Mutations in a minibinder against a Kocuria DUF2087 domain-containing protein

A helical tryptophan stood out at the target site, a DUF2087 domain-containing protein from Kocuria offering a surface of valines, phenylalanines and charged residues around it. The binder was a 76-residue minibinder. All structures and binding effects described here were computed, and only experiments could confirm them.

Target sequence: MPGLPVRWVDDVVAAVARRVVRPGEAVAESALNERLRMFVLDVAFFRRHAVDMGVLRRAPDGTRYELTED

Starting binder sequence: MSELLKKIIKAFEKLSEEEKKMYREIASDVGMSIEEFLKMFAEYAEEHGYSLPFEPEPKDPRAKIAFNILQNMLKQ

The two are predicted to dock like this:
């Protein structure tokens, strides 16, 4: 195996995010947390990183999360 | 095969079929077989000196994510 590119982690984060939030869906934080619990132990950290890297965004009402569209 | 990778493979095989399918699909989304996917976690942890289940907290955000996913997969 070649060395570990740093980007594979971000690709995994995006893959998980796309499985827990559908395109066009706005998911409440509690529901998002429950869905993420299937994949990761520290949900809050994952969610924060997904927002920081731009795969998720907080909806305008500030209480929901959405996939960032291209 | 490293001892950590053997542990990860054994833990993966104990998962429910639904959980195995979930991880296989994530691996496929990132262009890997499940074997490559599991090996990536083991190699990353070994390269950075992280051991499970001792749960040292990595400083790098991406390392924290990888470690967190691995711990969830292992279901100690």
């Amino acid at each position: 195996m070649p060395g570990l590119p740093v980007r594979w982690v971000d690709d995994v984060v995006a893959a998980v995010a796309r499985r827990v939030v559908r395109p066009g869906e706005a998911v409440a934080e509690s529901a998002l947390n429950e869905r993420l619990r299937m994949f990761v132990l520290d949900v809050a950290f994952f969610r924060r990183h997904a927002v920081d890297m731009g795969v998720l965004r907080r909806a305008p009402d500030g209480t929901r999360y959405e996939l960032t569209e291209d | 095969m490293s001892e950590l990778l053997k542990k990860i493979i054994k833990a993966f095989e104990k998962l429910s079929e639904e959980e195995k399918k979930m991880y296989r699909e994530i691996a496929s989304d990132v262009g890997m077989s499940i074997e490559e996917f599991l090996k990536m976690f083991a190699e990353y942890a070994e390269e950075h000196g992280y051991s499970l289940p001792f749960e040292p907290e990595p400083k790098d955000p991406r390392a924290k994510i990888a470690f967190n996913i691995l711990q969830n997969m292992l279901k100690q």

Binder helix 2 lay against target residues including R19 and F39, helix 3 covered target W8, and helix 4 reached the target's V40 to D42 loop. Each candidate was built on and compared with the current lead, initially the starting design.

Candidate 1. The mutation was M to Q at position 32, a binder loop residue that only grazed target W8. It was predicted to strengthen binding and became the lead. Q32 hydrogen-bonded to W8, and binder F37 and Y44 gained contacts nearby. The amide probably gave the indole NH a better partner than methionine had.

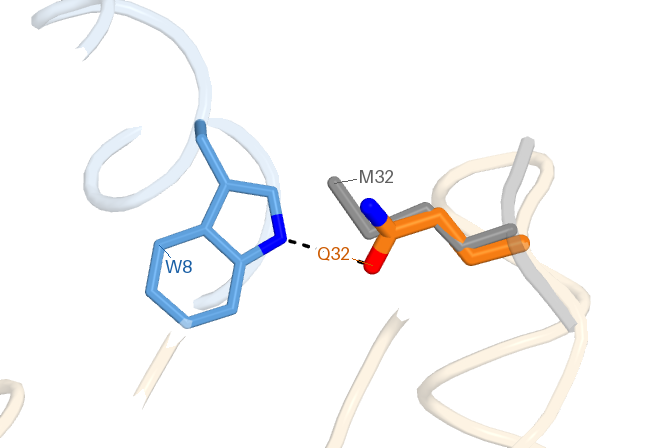
M to Q at position 32 beside target W8, with the old side chain gray, the new one orange and target residues blue. In every panel, a dashed line is a polar contact in that particular model; the text follows the consensus of the predictions, so the two can differ.

Candidate 2. In helix 3, F to Q at position 37 replaced a ring resting on target W8. The modelled interface deteriorated sharply. Q37 scarcely reached target W8 or V12, suggesting that this spot needed a large nonpolar side chain.

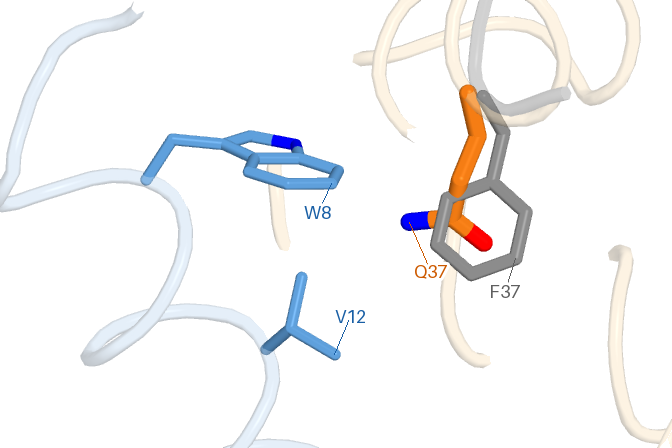
F to Q at position 37, with target W8 and V12.

Candidate 3. M to G at position 22 removed a helix 2 side chain lying against target M38 and F39. This was a better predicted binder and became the lead. G22 made little contact, but binder E18 now met M38, and binder Y23 hydrogen-bonded to the target backbone at M38 and F39. Removing bulk may have let these neighbors settle in.

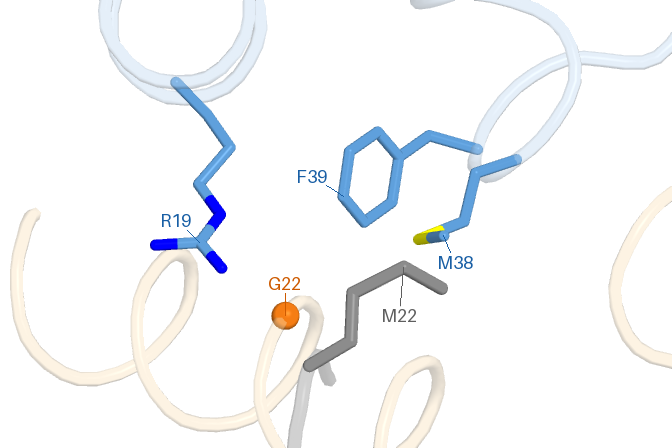
M to G at position 22, with target R19, M38 and F39.

Candidate 4. N to S at position 72 shortened a helix 4 residue that hydrogen-bonded to the target's M38 backbone and touched F39, V40 and L41. Predicted binding was essentially unchanged, so N72 stayed. Serine lost L41 but kept the hydrogen bond, so a small polar group apparently sufficed.

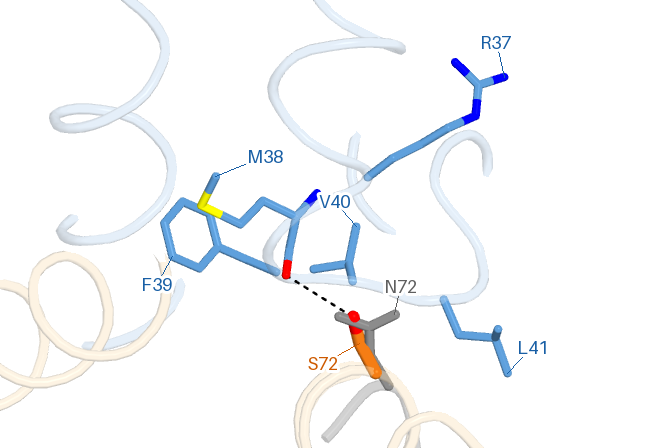
N to S at position 72, with target R37 through L41.

Candidate 5. P to F at position 61 enlarged a helix 4 residue that just brushed target F45 and H49. The candidate scored level with the current lead and was set aside. F61 leaned on H49, a contact perhaps too peripheral to matter.

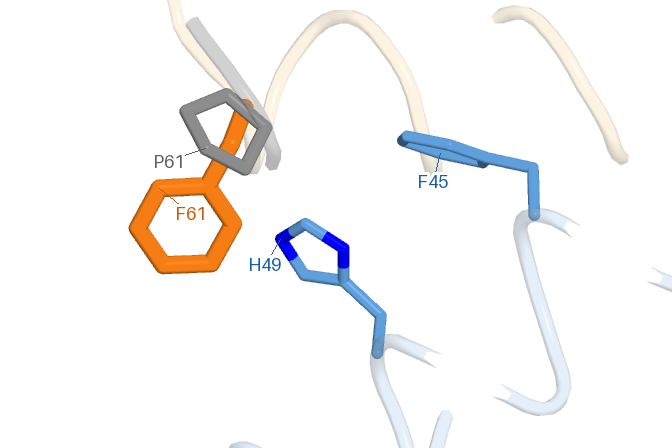
P to F at position 61, with target F45 and H49.

Candidate 6. In helix 2, E to D at position 18 trimmed a side chain touching target M38. The modelled interaction held steady, and E18 was retained. D18 nearly lost M38, implying that this contact contributed little.

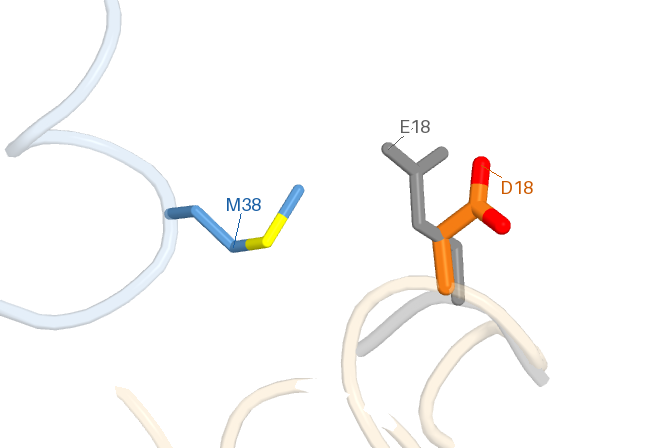
E to D at position 18, with target M38.

Candidate 7. V to A at position 30 reduced a helix 2 residue set against target D11 and V12. Predicted binding hardly moved, and the lead stood. A30 touched only D11, while binder D29 gained a salt bridge to target R18, possibly offsetting the lost packing.

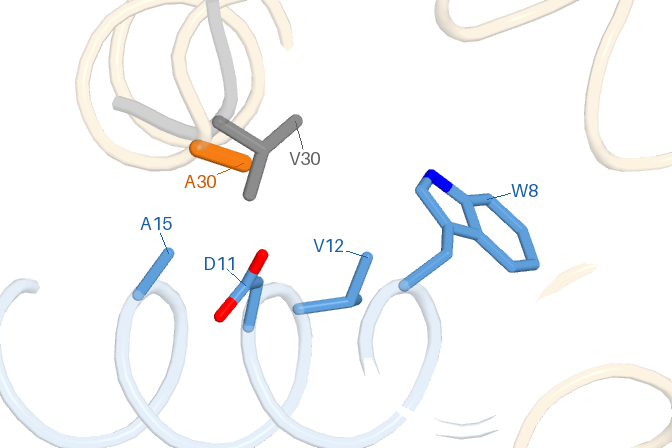
V to A at position 30, with target W8, D11, V12 and A15.

Candidate 8. E to R at position 25 reversed a helix 2 charge that formed a salt bridge with target R19. The candidate scored about the same as the current lead and was not kept. R25 still lay against R19 despite their like charges, suggesting that the salt bridge was dispensable.

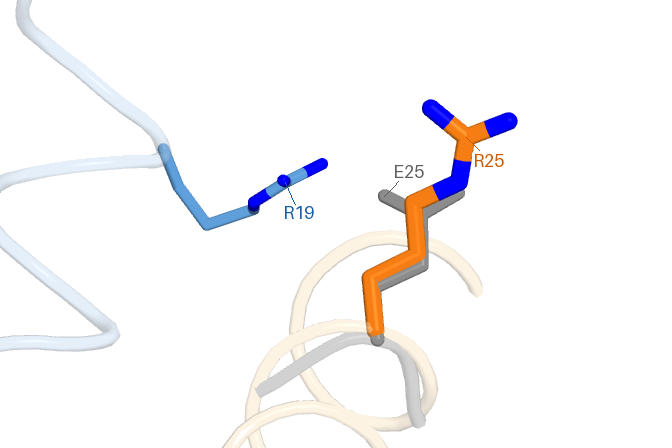
E to R at position 25, with target R19.

Candidate 9. E to K at position 25 was combined with I to K at position 26. The glutamate had paired with target R19, and the isoleucine had covered target V16 and F39. This was a far poorer predicted binder, with no reliable bound arrangement from which to read contacts. Since arginine had been tolerated at 25, a charge on the nonpolar patch under 26 was the likelier cause, though it was not tested alone.

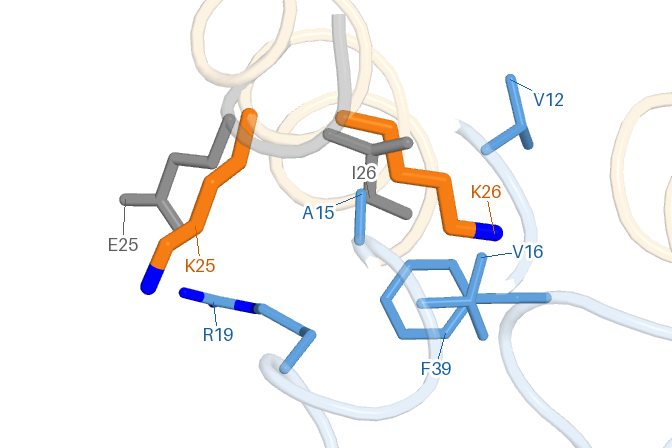
I to K at position 26 and E to K at position 25, laid onto the earlier design's pose, with target V12, A15, V16, R19 and F39.

Candidate 10. I to F at position 26, over target V16 and F39, accompanied N to M at position 68, where the asparagine hydrogen-bonded to the target backbone at L41 and D42. The modelled interaction got weaker. F26 spread onto target A15 and R19, while M68 touched target V40, D42 and F45 without hydrogen bonds. Binder Y23 also lost its backbone bonds. Either unpaired backbone groups or crowding by the new ring could have been responsible.

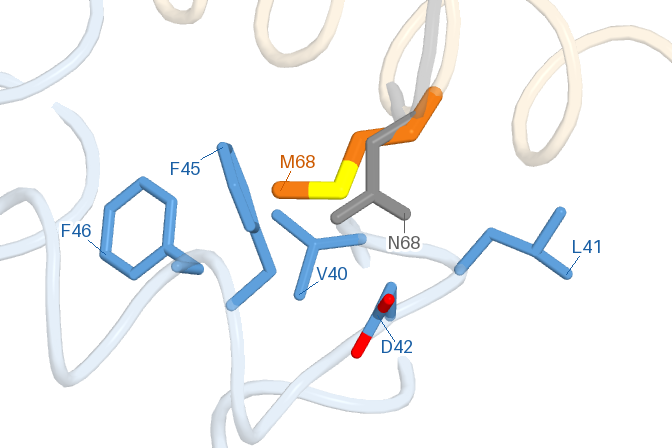
N to M at position 68, with target V40, L41, D42, F45 and F46.

Candidate 11. Q to E at position 32 altered the hydrogen-bond partner of target W8, and R to N at position 62 replaced a helix 4 residue that covered target V6 and V9 and paired with D10. The candidate scored below the current lead. E32 made no stable contact, and N62 kept the valines but not the salt bridge. Either lost polar link might explain the decline.

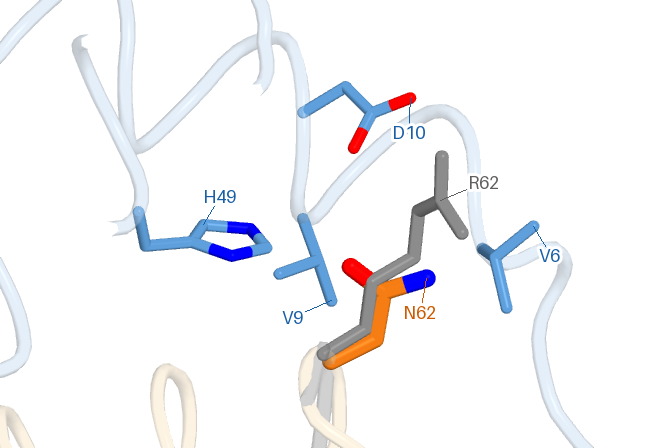
R to N at position 62, with target V6, V9, D10 and H49.

Candidate 12. V to K at position 30, beside target D11 and V12, came with N to M at position 72, whose amide bonded to the target's M38 backbone. Together they were predicted to weaken binding greatly. K30 gained a salt bridge to D11, but M72 lost the backbone bond, and binder Y23, Q32 and N68 also lost hydrogen bonds. This wider disruption probably outweighed the new charge pair, although neither mutation could be singled out.

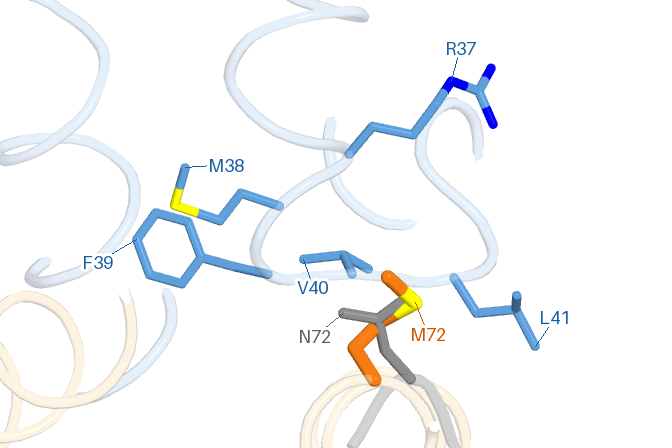
N to M at position 72, with target R37 through L41.

Candidate 13. F to Y at position 37 and Y to W at position 44 enlarged helix 3 rings that flanked target W8 and touched V12 and V9, respectively. The modelled interface deteriorated. Y37 kept only W8, and W44 shifted to target L4. The larger rings may have fitted less well around the tryptophan.

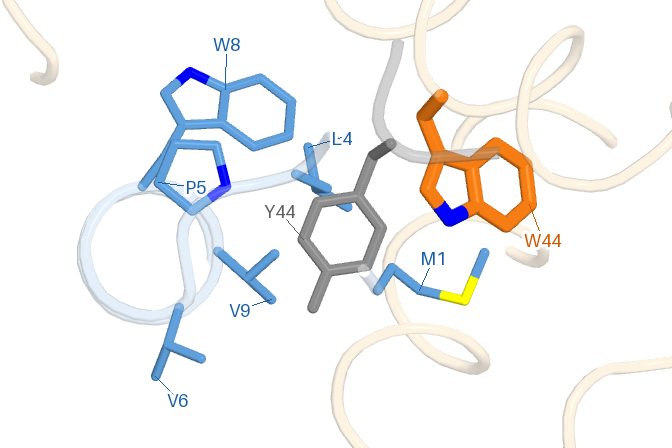
Y to W at position 44, with target M1, L4, P5, V6, W8 and V9.

Candidate 14. E to T at position 19 and E to D at position 25 shortened helix 2 residues that touched target M38 and paired with target R19, respectively. The candidate scored above the current lead and replaced it. T19 stayed on M38 and D25 kept the salt bridge, while binder I26 gained target A15 and binder D29 paired with target R18. The helix may have seated better, but those gains had also appeared in neutral candidates and did not fully explain the result.

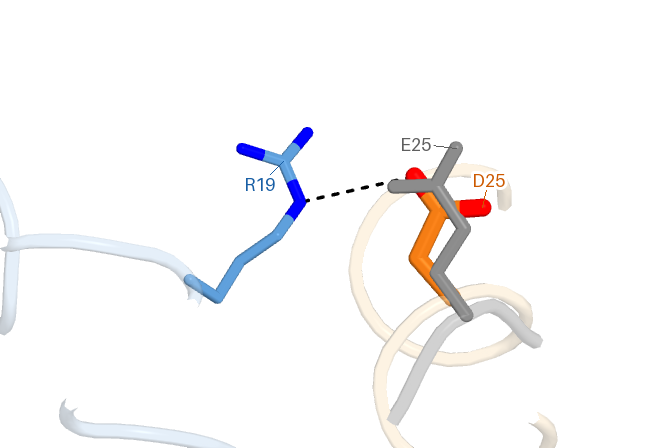
E to D at position 25, with target R19.

Candidate 15. Y to L at position 23 replaced a residue that touched target F39 and bonded to its backbone, while M to R at position 40 changed a helix 3 contact with target W8. The result was a poorer predicted binder. Both new residues still touched their partners, but L23 lacked the hydrogen bond and binder D29 lost target R18. Neutral candidates had also lost that hydrogen bond, so the reduced ring surface or the new charge beside W8 may have mattered too.

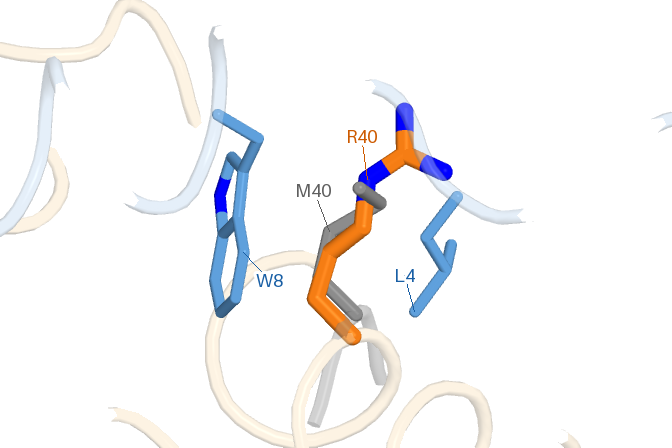
M to R at position 40, with target L4 and W8.

Candidate 16. In helix 4, R to K at position 62 changed a residue that covered target V6 and V9 and paired with D10, and K to L at position 64 changed one touching target F45. Predicted binding remained much the same, and neither was adopted. K62 lost V6 but kept the salt bridge, and L64 stayed on F45, apparently preserving what mattered.

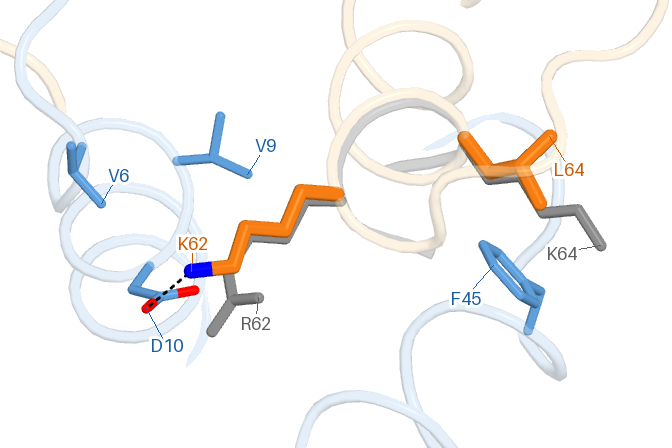
R to K at position 62 and K to L at position 64, with target V6, V9, D10 and F45.

Candidate 14 was the best design overall, carrying T19, G22, D25 and Q32. It was a far better predicted binder than the starting design, with a confidently modelled interface.

Final binder sequence: MSELLKKIIKAFEKLSEETKKGYRDIASDVGQSIEEFLKMFAEYAEEHGYSLPFEPEPKDPRAKIAFNILQNMLKQ

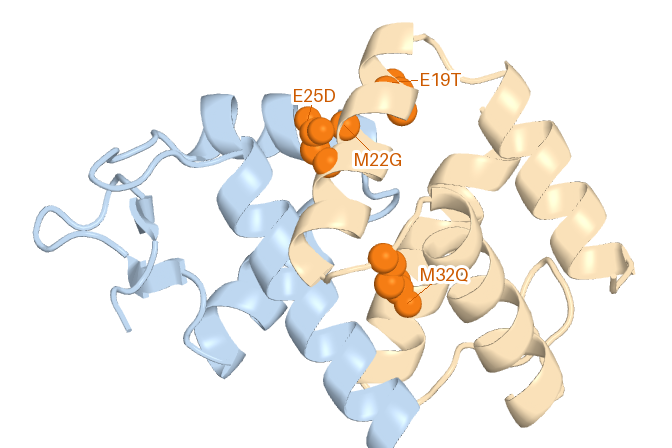
The final complex, with the target pale blue, the binder pale orange and side chains that differ from the start as orange spheres.

Around target W8, the predictions favored glutamine at binder position 32 and phenylalanine at 37, supported by binder M40, F41 and Y44. Near target M38 and F39, they favored glycine over methionine at 22, leaving room for binder Y23. Binder I26 covered the target's A15, V16 and F39 patch, and binder I65, never varied, covered V9, F45, F46 and H49.

Largely on evidence from paired mutations, the predictions also favored hydrogen-bonding side chains at binder positions 68 and 72 facing the target backbone, a positive charge at 62 facing target D10, and threonine at 19 together with aspartate at 25. Binder positions 18, 25, 30 and 61 each tolerated a single substitution. The predictions most clearly disfavored glutamine at 37, and cautioned against charge on the nonpolar patches, larger rings beside W8 and trading backbone hydrogen bonds for nonpolar contact.